# An antibody interface on Spherulin-3A

An arginine flanked by phenylalanines marks this site on Spherulin-3A, a protein of the slime mold Physarum polycephalum. The site continues across an acidic loop, along a strand with free backbone groups, and onto a short helix. Every structure and binding outcome described here is predicted by computation rather than measured.

Target sequence: MSVCKGVSGNPAKGEVFLYKHVNFQGDSWKVTGNVYDFRSVSGLNDVVSSVKVGPNTKAFIFKDDRFNGNFIRLEESSQVTDLTTRNLNDAISSIIVATFESA

Starting antibody Fv: VH: EVQLVQSGAEVKKPGASVKVSCKASGYTFTNYYIHWVRQAPGQGLEWIGGILPSSGNAKYRQKFQGRVTMTADTSTSTVYMELSSLRSEDTAVYYCARDGDDYNVIGGGTAFAVWGQGTLVTVSS VL: DVQVTQSPSSLSASVGDRVTITCRSSQSPNPLDSLVETSWYLHKPGKAPQLLIYENDERASGVPDRFSGSGSGTDFTLTISSLQPEDFATYYCMQKYFLPDTFGQGTKVEIK

Modelled complex:
């Protein structure tokens, strides 16, 4: 429910797009809620290399499951073109997705 | 070298508006949030809001909601902050600051490493 | 709005002293408080603030190793292990969580 395979365009409010390859290439997933463990989603665990975050949306992506380990804070409308620069390429195992109101 | 250069000091009357500019250089302007922070005489630092130039999306501290507008001009690599309905308590030094330092993260949020020189806005009757 | 409180608000110290400043959020307990990230800034009159510590405990480029940060959740600490003449200033923490980015009220470190 909180994860659907396949995306197009840019994420809307409450959406985070995850991509298998750097620069938003390859297999992709739309995430609309918290995911405690990427192993619960077919094909997602340890494969993500780039990320886009929707407007009015903040995300925290974690190395370990259950929101543990090193993480990156992603502000609204942010993008990560290459997770290897954060030592998180192919290592992401959980995500928090939160929405907020803006001006 | 990453730099933020702000417009000069302003003197305004109560009820007027002020528009302060912050010109960025030395980096990819559209990829980093620019925040505005002020310091009134004898007071601490106060976050006003921030804008991501690539999206044009701005967020404001609730105290300023309705009185502040932040915009970005990508053709000049310049962010503007406009504060309206000025009061004497708006007298302060206004700083712009760039958030983040990771070239592969557009709109990342870490800390304010690069600051403008500050712009004194004086509101007096 | 969340308030961030520094302690102490001011202190007097001598060159060579160890100085500790704390930074605490007033927000209600939250399961995600472990995601609060704190940065620390030095501010002198007439100059722009200077980043010292980011991501709780990482020193910014060019910052001497006498400055260190620690803490988690809603409680964070800046330590200056041996105060130098150039360290007399006002120190601010800033906390990032969801919103807003919030500065503490400041800690003025004065010469004794």
């Amino acid at each position: 429910m909180s994860v659907c395979k396949g995306v197009s365009g840019n994420p809307a409010k409450g959406e985070v797009f995850l991509y298998k390859h750097v620069n938003f290439q390859g297999d992709s997933w739309k995430v609309t809620g918290n995911v405690y463990d990427f192993r619960s989603v077919s094909g997602l665990n340890d494969v993500v290399s780039s990320v886009k975050v929707g407007p009015n949306t903040k995300a925290f992506i974690f190395k370990d499951d259950r929101f543990n380990g090193n993480f990156i804070r992603l502000e609204e409308s942010s993008q990560v073109t290459d997770l290897t620069t954060r030592n998180l390429n192919d290592a992401i195992s959980s995500i928090i997705v939160a929405t907020f109101e803006s001006a | 070298e990453v730099q933020l250069v702000q417009s000069g000091a302003e003197v305004k009357k109560p009820g007027a508006s002020v528009k302060v500019s912050c010109k960025a250089s030395g980096y990819t302007f559209t990829n980093y949030y620019i925040h505005w922070v002020r310091q009134a005489p004898g007071q601490g630092l106060e976050w006003i809001g921030g804008i991501l130039p690539s999206s044009g999306n701005a967020k404001y501290r609730q105290k300023f909601q309705g009185r502040v507008t932040m915009t970005a001009d990508t053709s000049t690599s310049t962010v503007y902050m406009e504060l309206s309905s000025l009061r004497s308590e708006d007298t302060a030094v206004y700083y712009c600051a760039r958030d983040g330092d990771d070239y592969n993260v557009i709109g990342g949020g870490t800390a304010f490493a690069v600051w403008g020189q500050g712009t004194l806005v004086t509101v007096s009757s | 709005d969340v308030q961030v409180t520094q302690s102490p608000s001011s202190l007097s110290a001598s060159v060579g002293d160890r100085v500790t400043i704390t930074c605490r959020s007033s927000q209600s307990p939250n399961p995600l408080d472990s995601l609060v990230e704190t940065s620390w800034y030095l501010h002198k009159p007439g100059k722009a603030p200077q980043l010292l510590i980011y991501e709780n405990d990482e020193r910014a480029s060019g910052v001497p190793d006498r400055f260190s940060g620690s803490g988690s959740g809603t409680d964070f600490t800046l330590t200056i292990s041996s105060l130098q003449p150039e360290d007399f200033a006002t120190y601010y923490c800033m906390q990032k969580y969801f919103l807003p980015d919030t500065f503490g009220q400041g800690t003025k470190v004065e010469i004794k």

Numbering runs sequentially along each chain. Antibody residues are labelled heavy or light, and all others belong to the target. Each variant is built from, and compared with, the best design so far, called the incumbent.

## The heavy CDR3 loop and the aromatic patch

Heavy D102S/N104V with light D101Y: a far worse binder, by prediction. In the starting design, heavy D102 forms a salt bridge with R86, heavy N104 hydrogen-bonds to T81 and T85, and light D101 has no steady contact. Serine lacks the charge and valine the polar amide, but the variant cannot be placed reliably on the target, and no single mutation can be blamed.

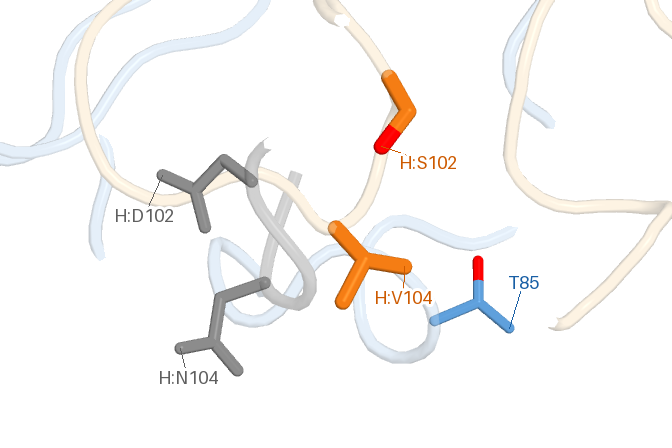
Heavy N104V/D102S near T85, with the old binder laid onto the new pose, old side chains gray, new ones orange and target residues blue. Only one of the repeated predictions is pictured each time, with dashes for its possible hydrogen bonds; the text goes by what most predictions agree on, which may be fewer bonds.

Next come heavy V105M/I106S and light E37M. Predicted affinity falls sharply. Originally, heavy V105 rests against V80, heavy I106 pairs its backbone with Q79, and light E37 touches F71 while forming a salt bridge with R73. No dependable pose emerges for the variant, perhaps because separate parts of the interface are disturbed at once.

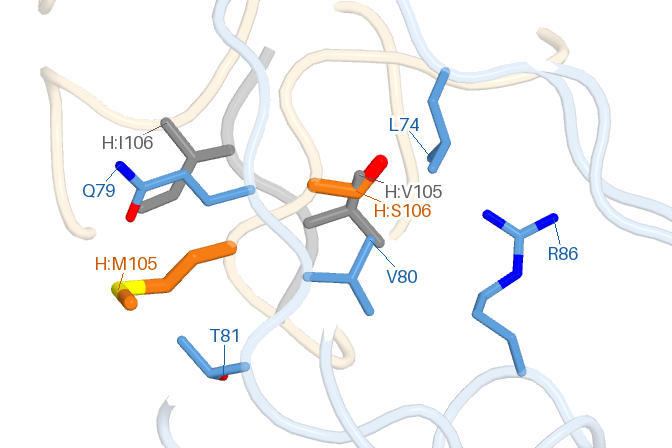
Heavy I106S/V105M beside Q79, V80, T81 and R86.

For light F98E, the computed verdict is an impaired binder. This CDR3 phenylalanine lies against K58, F60 and A98, and its backbone hydrogen-bonds to K58. Glutamate might seem a good partner for the lysine, yet the pose becomes uncertain. The likely inference is that this surface needs nonpolar bulk more than an opposite charge.

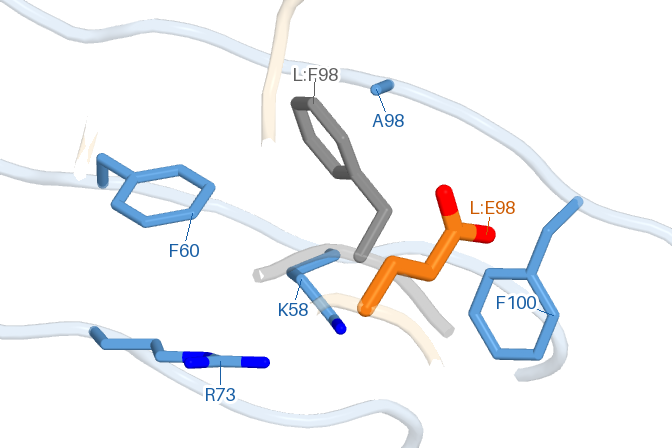
Light F98E among K58, F60, R73, A98 and F100.

Heavy I106D with light Y97H: a far better predicted binder, and the new incumbent. The aspartate keeps the backbone pairing with Q79, adds contact with V80, and hydrogen-bonds to both the backbone and side chain of T81, as an isoleucine side chain cannot. Light H97 retains the backbone bond to R73 but loses that to K58. Elsewhere, heavy A58 pairs with A103, and heavy D102 loses its salt bridge. Either mutation, or both, could account for the gain.

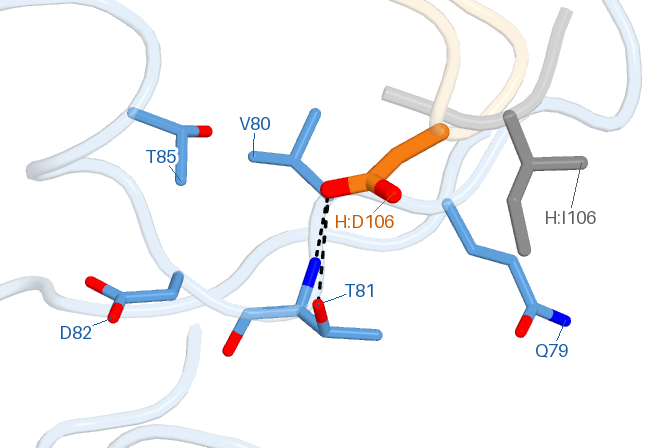
Heavy I106D beside Q79, V80, T81, D82 and T85.

## Along the strand at Q79

Heavy K59D/G107L follows, and expected affinity drops steeply. Heavy K59, in CDR2, sits near the like charge of K58, whereas its replacement only grazes A103. Heavy G107 brushes E75, S78 and Q79, but leucine there presses against V80 and R86, and heavy D106 loses its hold on Q79 and V80. Displacement of the loop may outweigh any relief of repulsion, although the mutations are not tested separately.

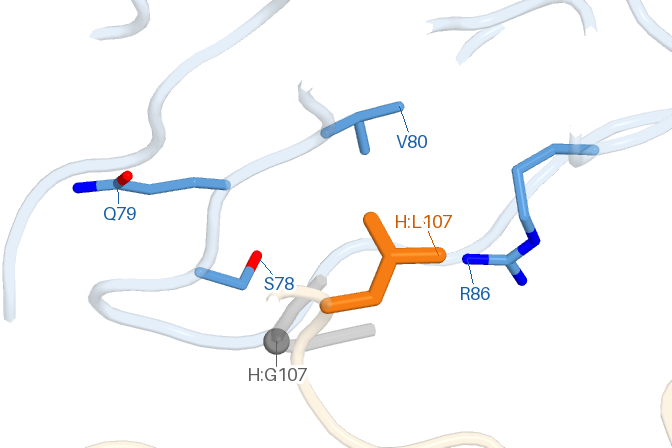
Heavy G107L near S78, Q79, V80 and R86.

For heavy D102V/G107P with light D101Y, the prediction is an equivalent binder, so the incumbent stays. Neither aspartate has a steady partner, while heavy V102 pairs its backbone with Q79 and light Y101 hydrogen-bonds to E75. Proline meets T85 where glycine skimmed the strand. Heavy D106 loses Q79, so gains and losses may cancel.

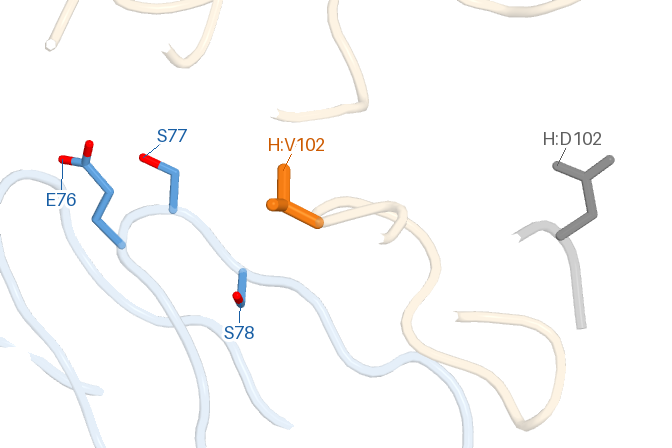
Heavy D102V near E76, S77 and S78, with the old binder laid onto the new pose.

Heavy G107I/G109Y with light H97F: a worse binder in the model. Isoleucine turns a glancing contact with S78 into a firm one. Tyrosine, at a previously unengaged position, reaches R86 and the backbone of T85, and light F97 preserves the backbone bond to R73. Heavy D106 again parts from Q79, suggesting that larger side chains at these glycines gain contacts at the expense of the loop's fit.

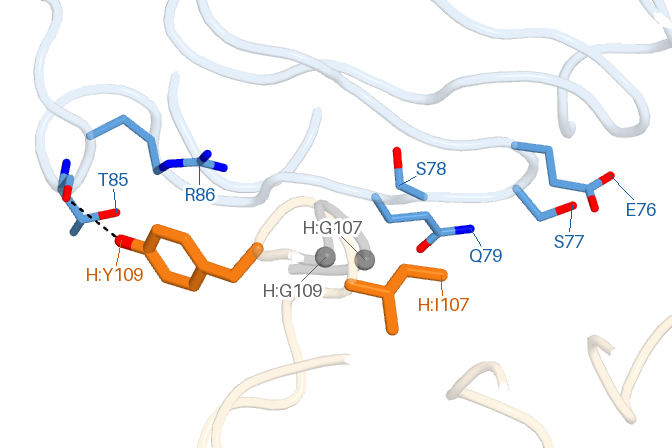
Heavy G107I/G109Y with S78, Q79, T85 and R86.

Heavy D102V is then made alone. Predicted affinity improves slightly, and the variant becomes the incumbent. The aspartate has no steady contact, and valine only skims E76 through Q79. The larger change is nearby, where heavy V105 takes over the Q79 pairing and V80 contact from heavy D106 and gains a backbone bond to R86. Removing an unpartnered charge near the acidic loop may let heavy CDR3 settle differently.

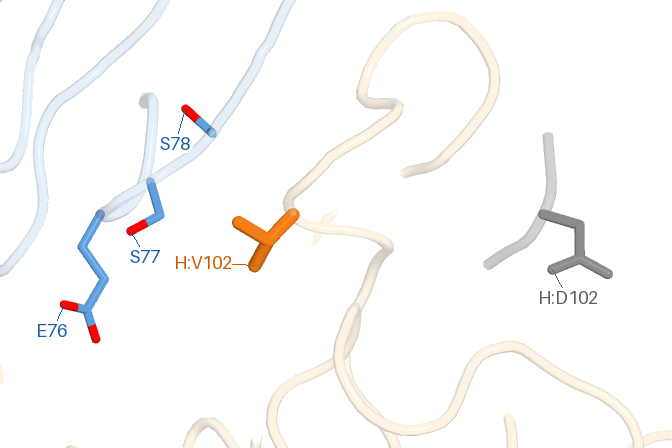
Heavy D102V beside E76, S77 and S78, with the old binder superimposed on the new pose.

## The helix and the neighboring strand

For light E55D, the modelled verdict is equivalent binding, and the mutation is not kept. This CDR2 glutamate forms a salt bridge with R86, while aspartate, one methylene shorter, has no steady contact. The bridge apparently contributes little, as is common for charge pairs that must compete with water.

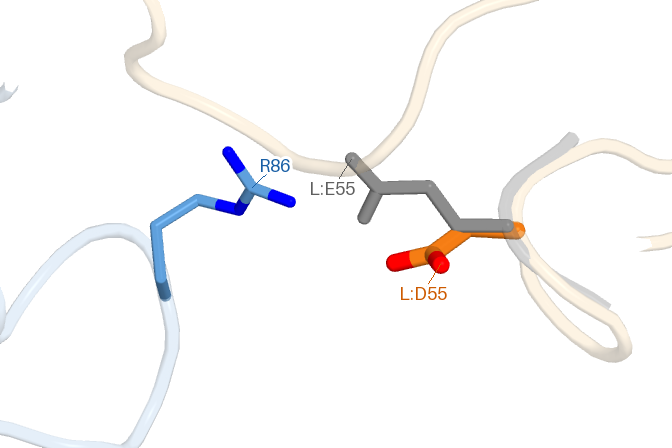
Light E55D and R86.

Heavy D99L/Y103I/G107P: a worse binder, as computed. Heavy positions 99 and 107 have no steady target contact before or after, and isoleucine lies on Q79 where tyrosine lay on S77. Heavy V105 loses its bond to R86, and heavy D106 its bond to the T81 backbone. These contacts do not reveal which mutation is responsible.

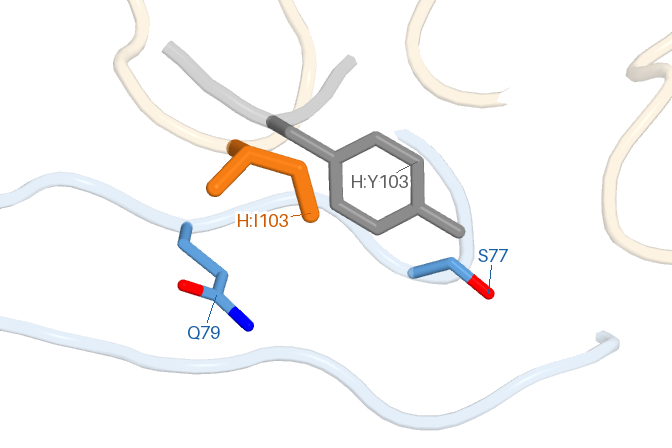
Heavy Y103I beside S77 and Q79.

With heavy D106G, predicted affinity is maintained and the incumbent stands. The aspartate's hydrogen bonds to T81 and T85 disappear, as does the pairing of heavy V105 with Q79. In exchange, the backbones of heavy G106 and heavy G107 bond to R86, and heavy V102 pairs with S78. The loop seems able to compensate through its main chain.

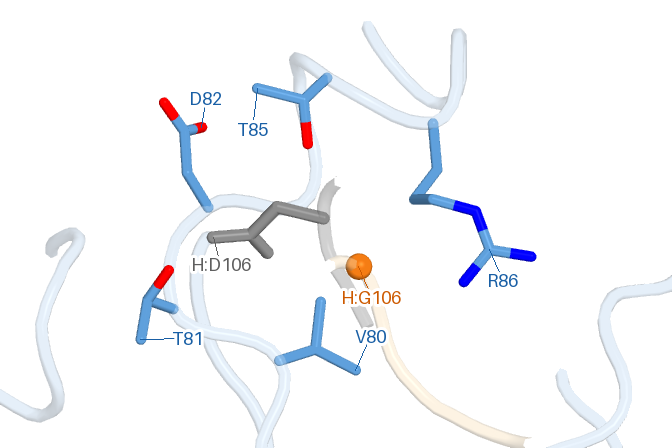
Heavy D106G near V80, T81, D82, T85 and R86.

For heavy Y103I/G107P/G109D, the expected result is an equivalent binder, and nothing is carried forward. Isoleucine keeps tyrosine's contact with S77 and gains a backbone pairing with Q79, which heavy V105 loses. Of the replacements for the unengaged glycines, proline just grazes T85 and aspartate finds no steady partner. Comparison with the earlier variant sharing heavy Y103I/G107P casts suspicion on heavy D99L, without isolating it.

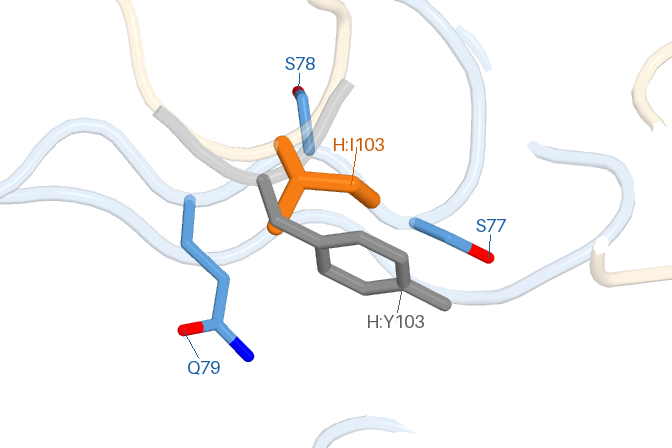
Heavy Y103I along S77, S78 and Q79.

## Heavy CDR2 and the tip of heavy CDR3

Heavy N57S/Y103I/A111P: a slightly better predicted binder, which becomes the incumbent. In CDR2, serine preserves asparagine's hydrogen bonds to E76 and S102, but gives up close packing against them and a bond to N56. Isoleucine retains S77 and adds backbone pairing with Q79, this time while heavy V105 keeps its own. Heavy position 111 has no steady contact in either form. Fuller pairing along the strand could explain the gain, but credit belongs to the combination.

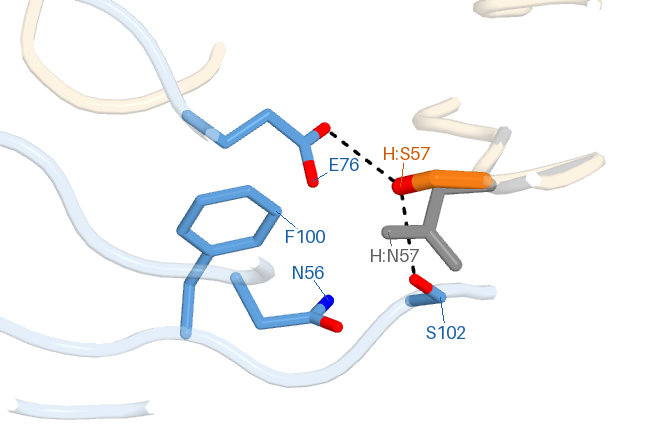
Heavy N57S among N56, E76, F100 and S102.

Heavy I103L comes next. Computed affinity holds level, and isoleucine stays. Leucine lies against Q79 instead of S77, and the backbone pairing passes to heavy V102. Moving the side-chain branch seems to redistribute contacts at little cost.

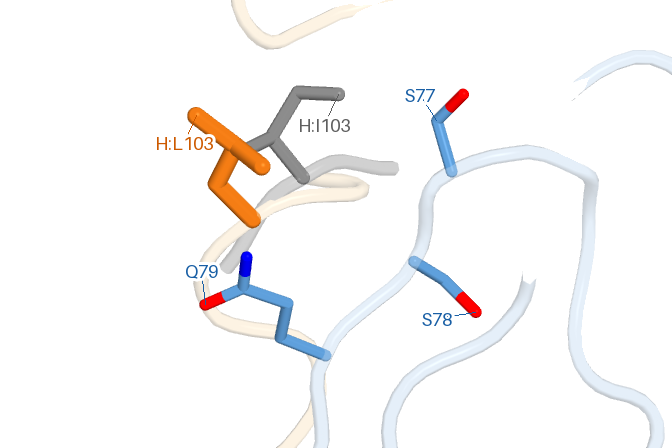
Heavy I103L beside S77, S78 and Q79.

For heavy S57N/D106G, the predicted verdict is an equivalent binder, leaving the incumbent in place. Asparagine keeps the bond to E76 and rests against S102 rather than bonding to it. Glycine abandons the aspartate's network with T81, D82 and T85 and merely brushes R86. That network again appears dispensable.

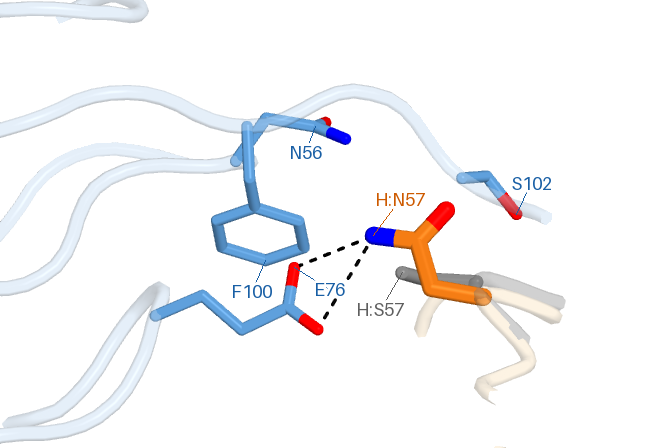
Heavy S57N near N56, E76, F100 and S102.

Heavy D106L: no appreciable change in predicted binding, so aspartate is retained. Leucine lies against T81, D82 and T85, the residues to which aspartate hydrogen-bonds. Packing may substitute for polar bonds here, although the tolerance of glycine suggests that neither is essential.

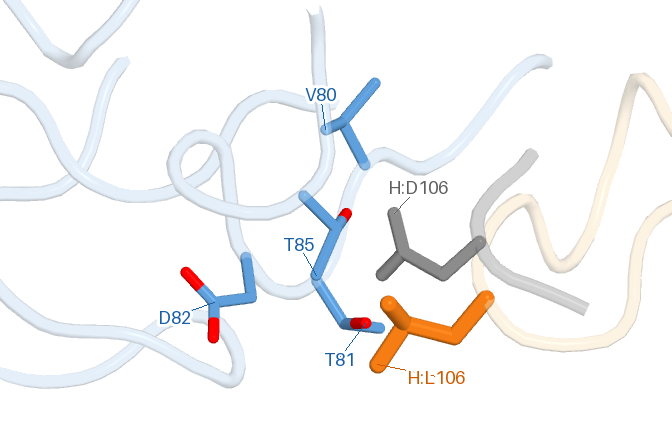
Heavy D106L beside V80, T81, D82 and T85.

## The whole interface

The best design carries heavy N57S/D102V/Y103I/I106D/A111P and light Y97H. It is predicted to bind far better than the starting antibody, and its interface is modelled with confidence.

Final sequence: VH: EVQLVQSGAEVKKPGASVKVSCKASGYTFTNYYIHWVRQAPGQGLEWIGGILPSSGSAKYRQKFQGRVTMTADTSTSTVYMELSSLRSEDTAVYYCARDGDVINVDGGGTPFAVWGQGTLVTVSS VL: DVQVTQSPSSLSASVGDRVTITCRSSQSPNPLDSLVETSWYLHKPGKAPQLLIYENDERASGVPDRFSGSGSGTDFTLTISSLQPEDFATYYCMQKHFLPDTFGQGTKVEIK

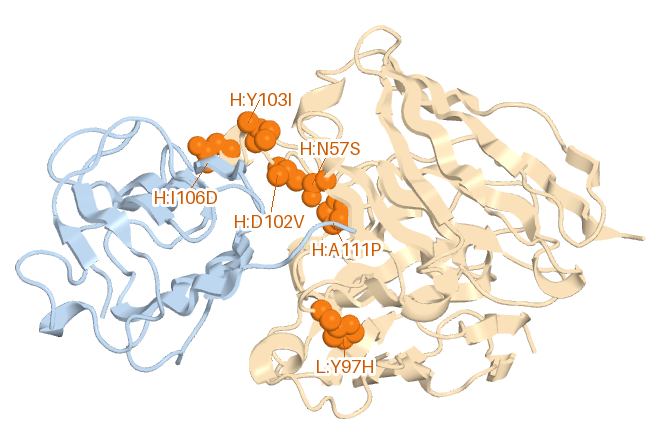
The final complex, with the target pale blue, the binder pale orange and side chains that differ from the start as orange spheres.

On the aromatic patch, the predictions favor nonpolar side chains. Light L35 covers F60, F62 and F71, light L99 meets F100, and light F98 lies against K58, F60, A98 and F100. Of these, only light F98 is probed, and an acid there is best avoided. Light position 97 bonds to R73 through its backbone with every ring tried, and histidine there accompanies heavy I106D in the largest predicted gain.

Along the strand, the models favor a heavy CDR3 that pairs its backbone with Q79, with valine rather than aspartate at heavy 102, isoleucine or leucine at heavy 103, and valine retained at heavy 105. A small polar residue at heavy 57 suits E76 and S102. In the later designs, heavy 106 accepts aspartate, glycine or leucine, and the salt bridge from light E55 to R86 appears optional.

The remaining cautions come from combined mutations and are less certain. The predictions disfavor variants with leucine or isoleucine at heavy 107, and those that replace heavy K59, heavy D99, heavy N104, heavy V105 or light E37. Overall, they favor a binder that covers the phenylalanines with nonpolar side chains and lets its heavy CDR3 backbone lie along the strand.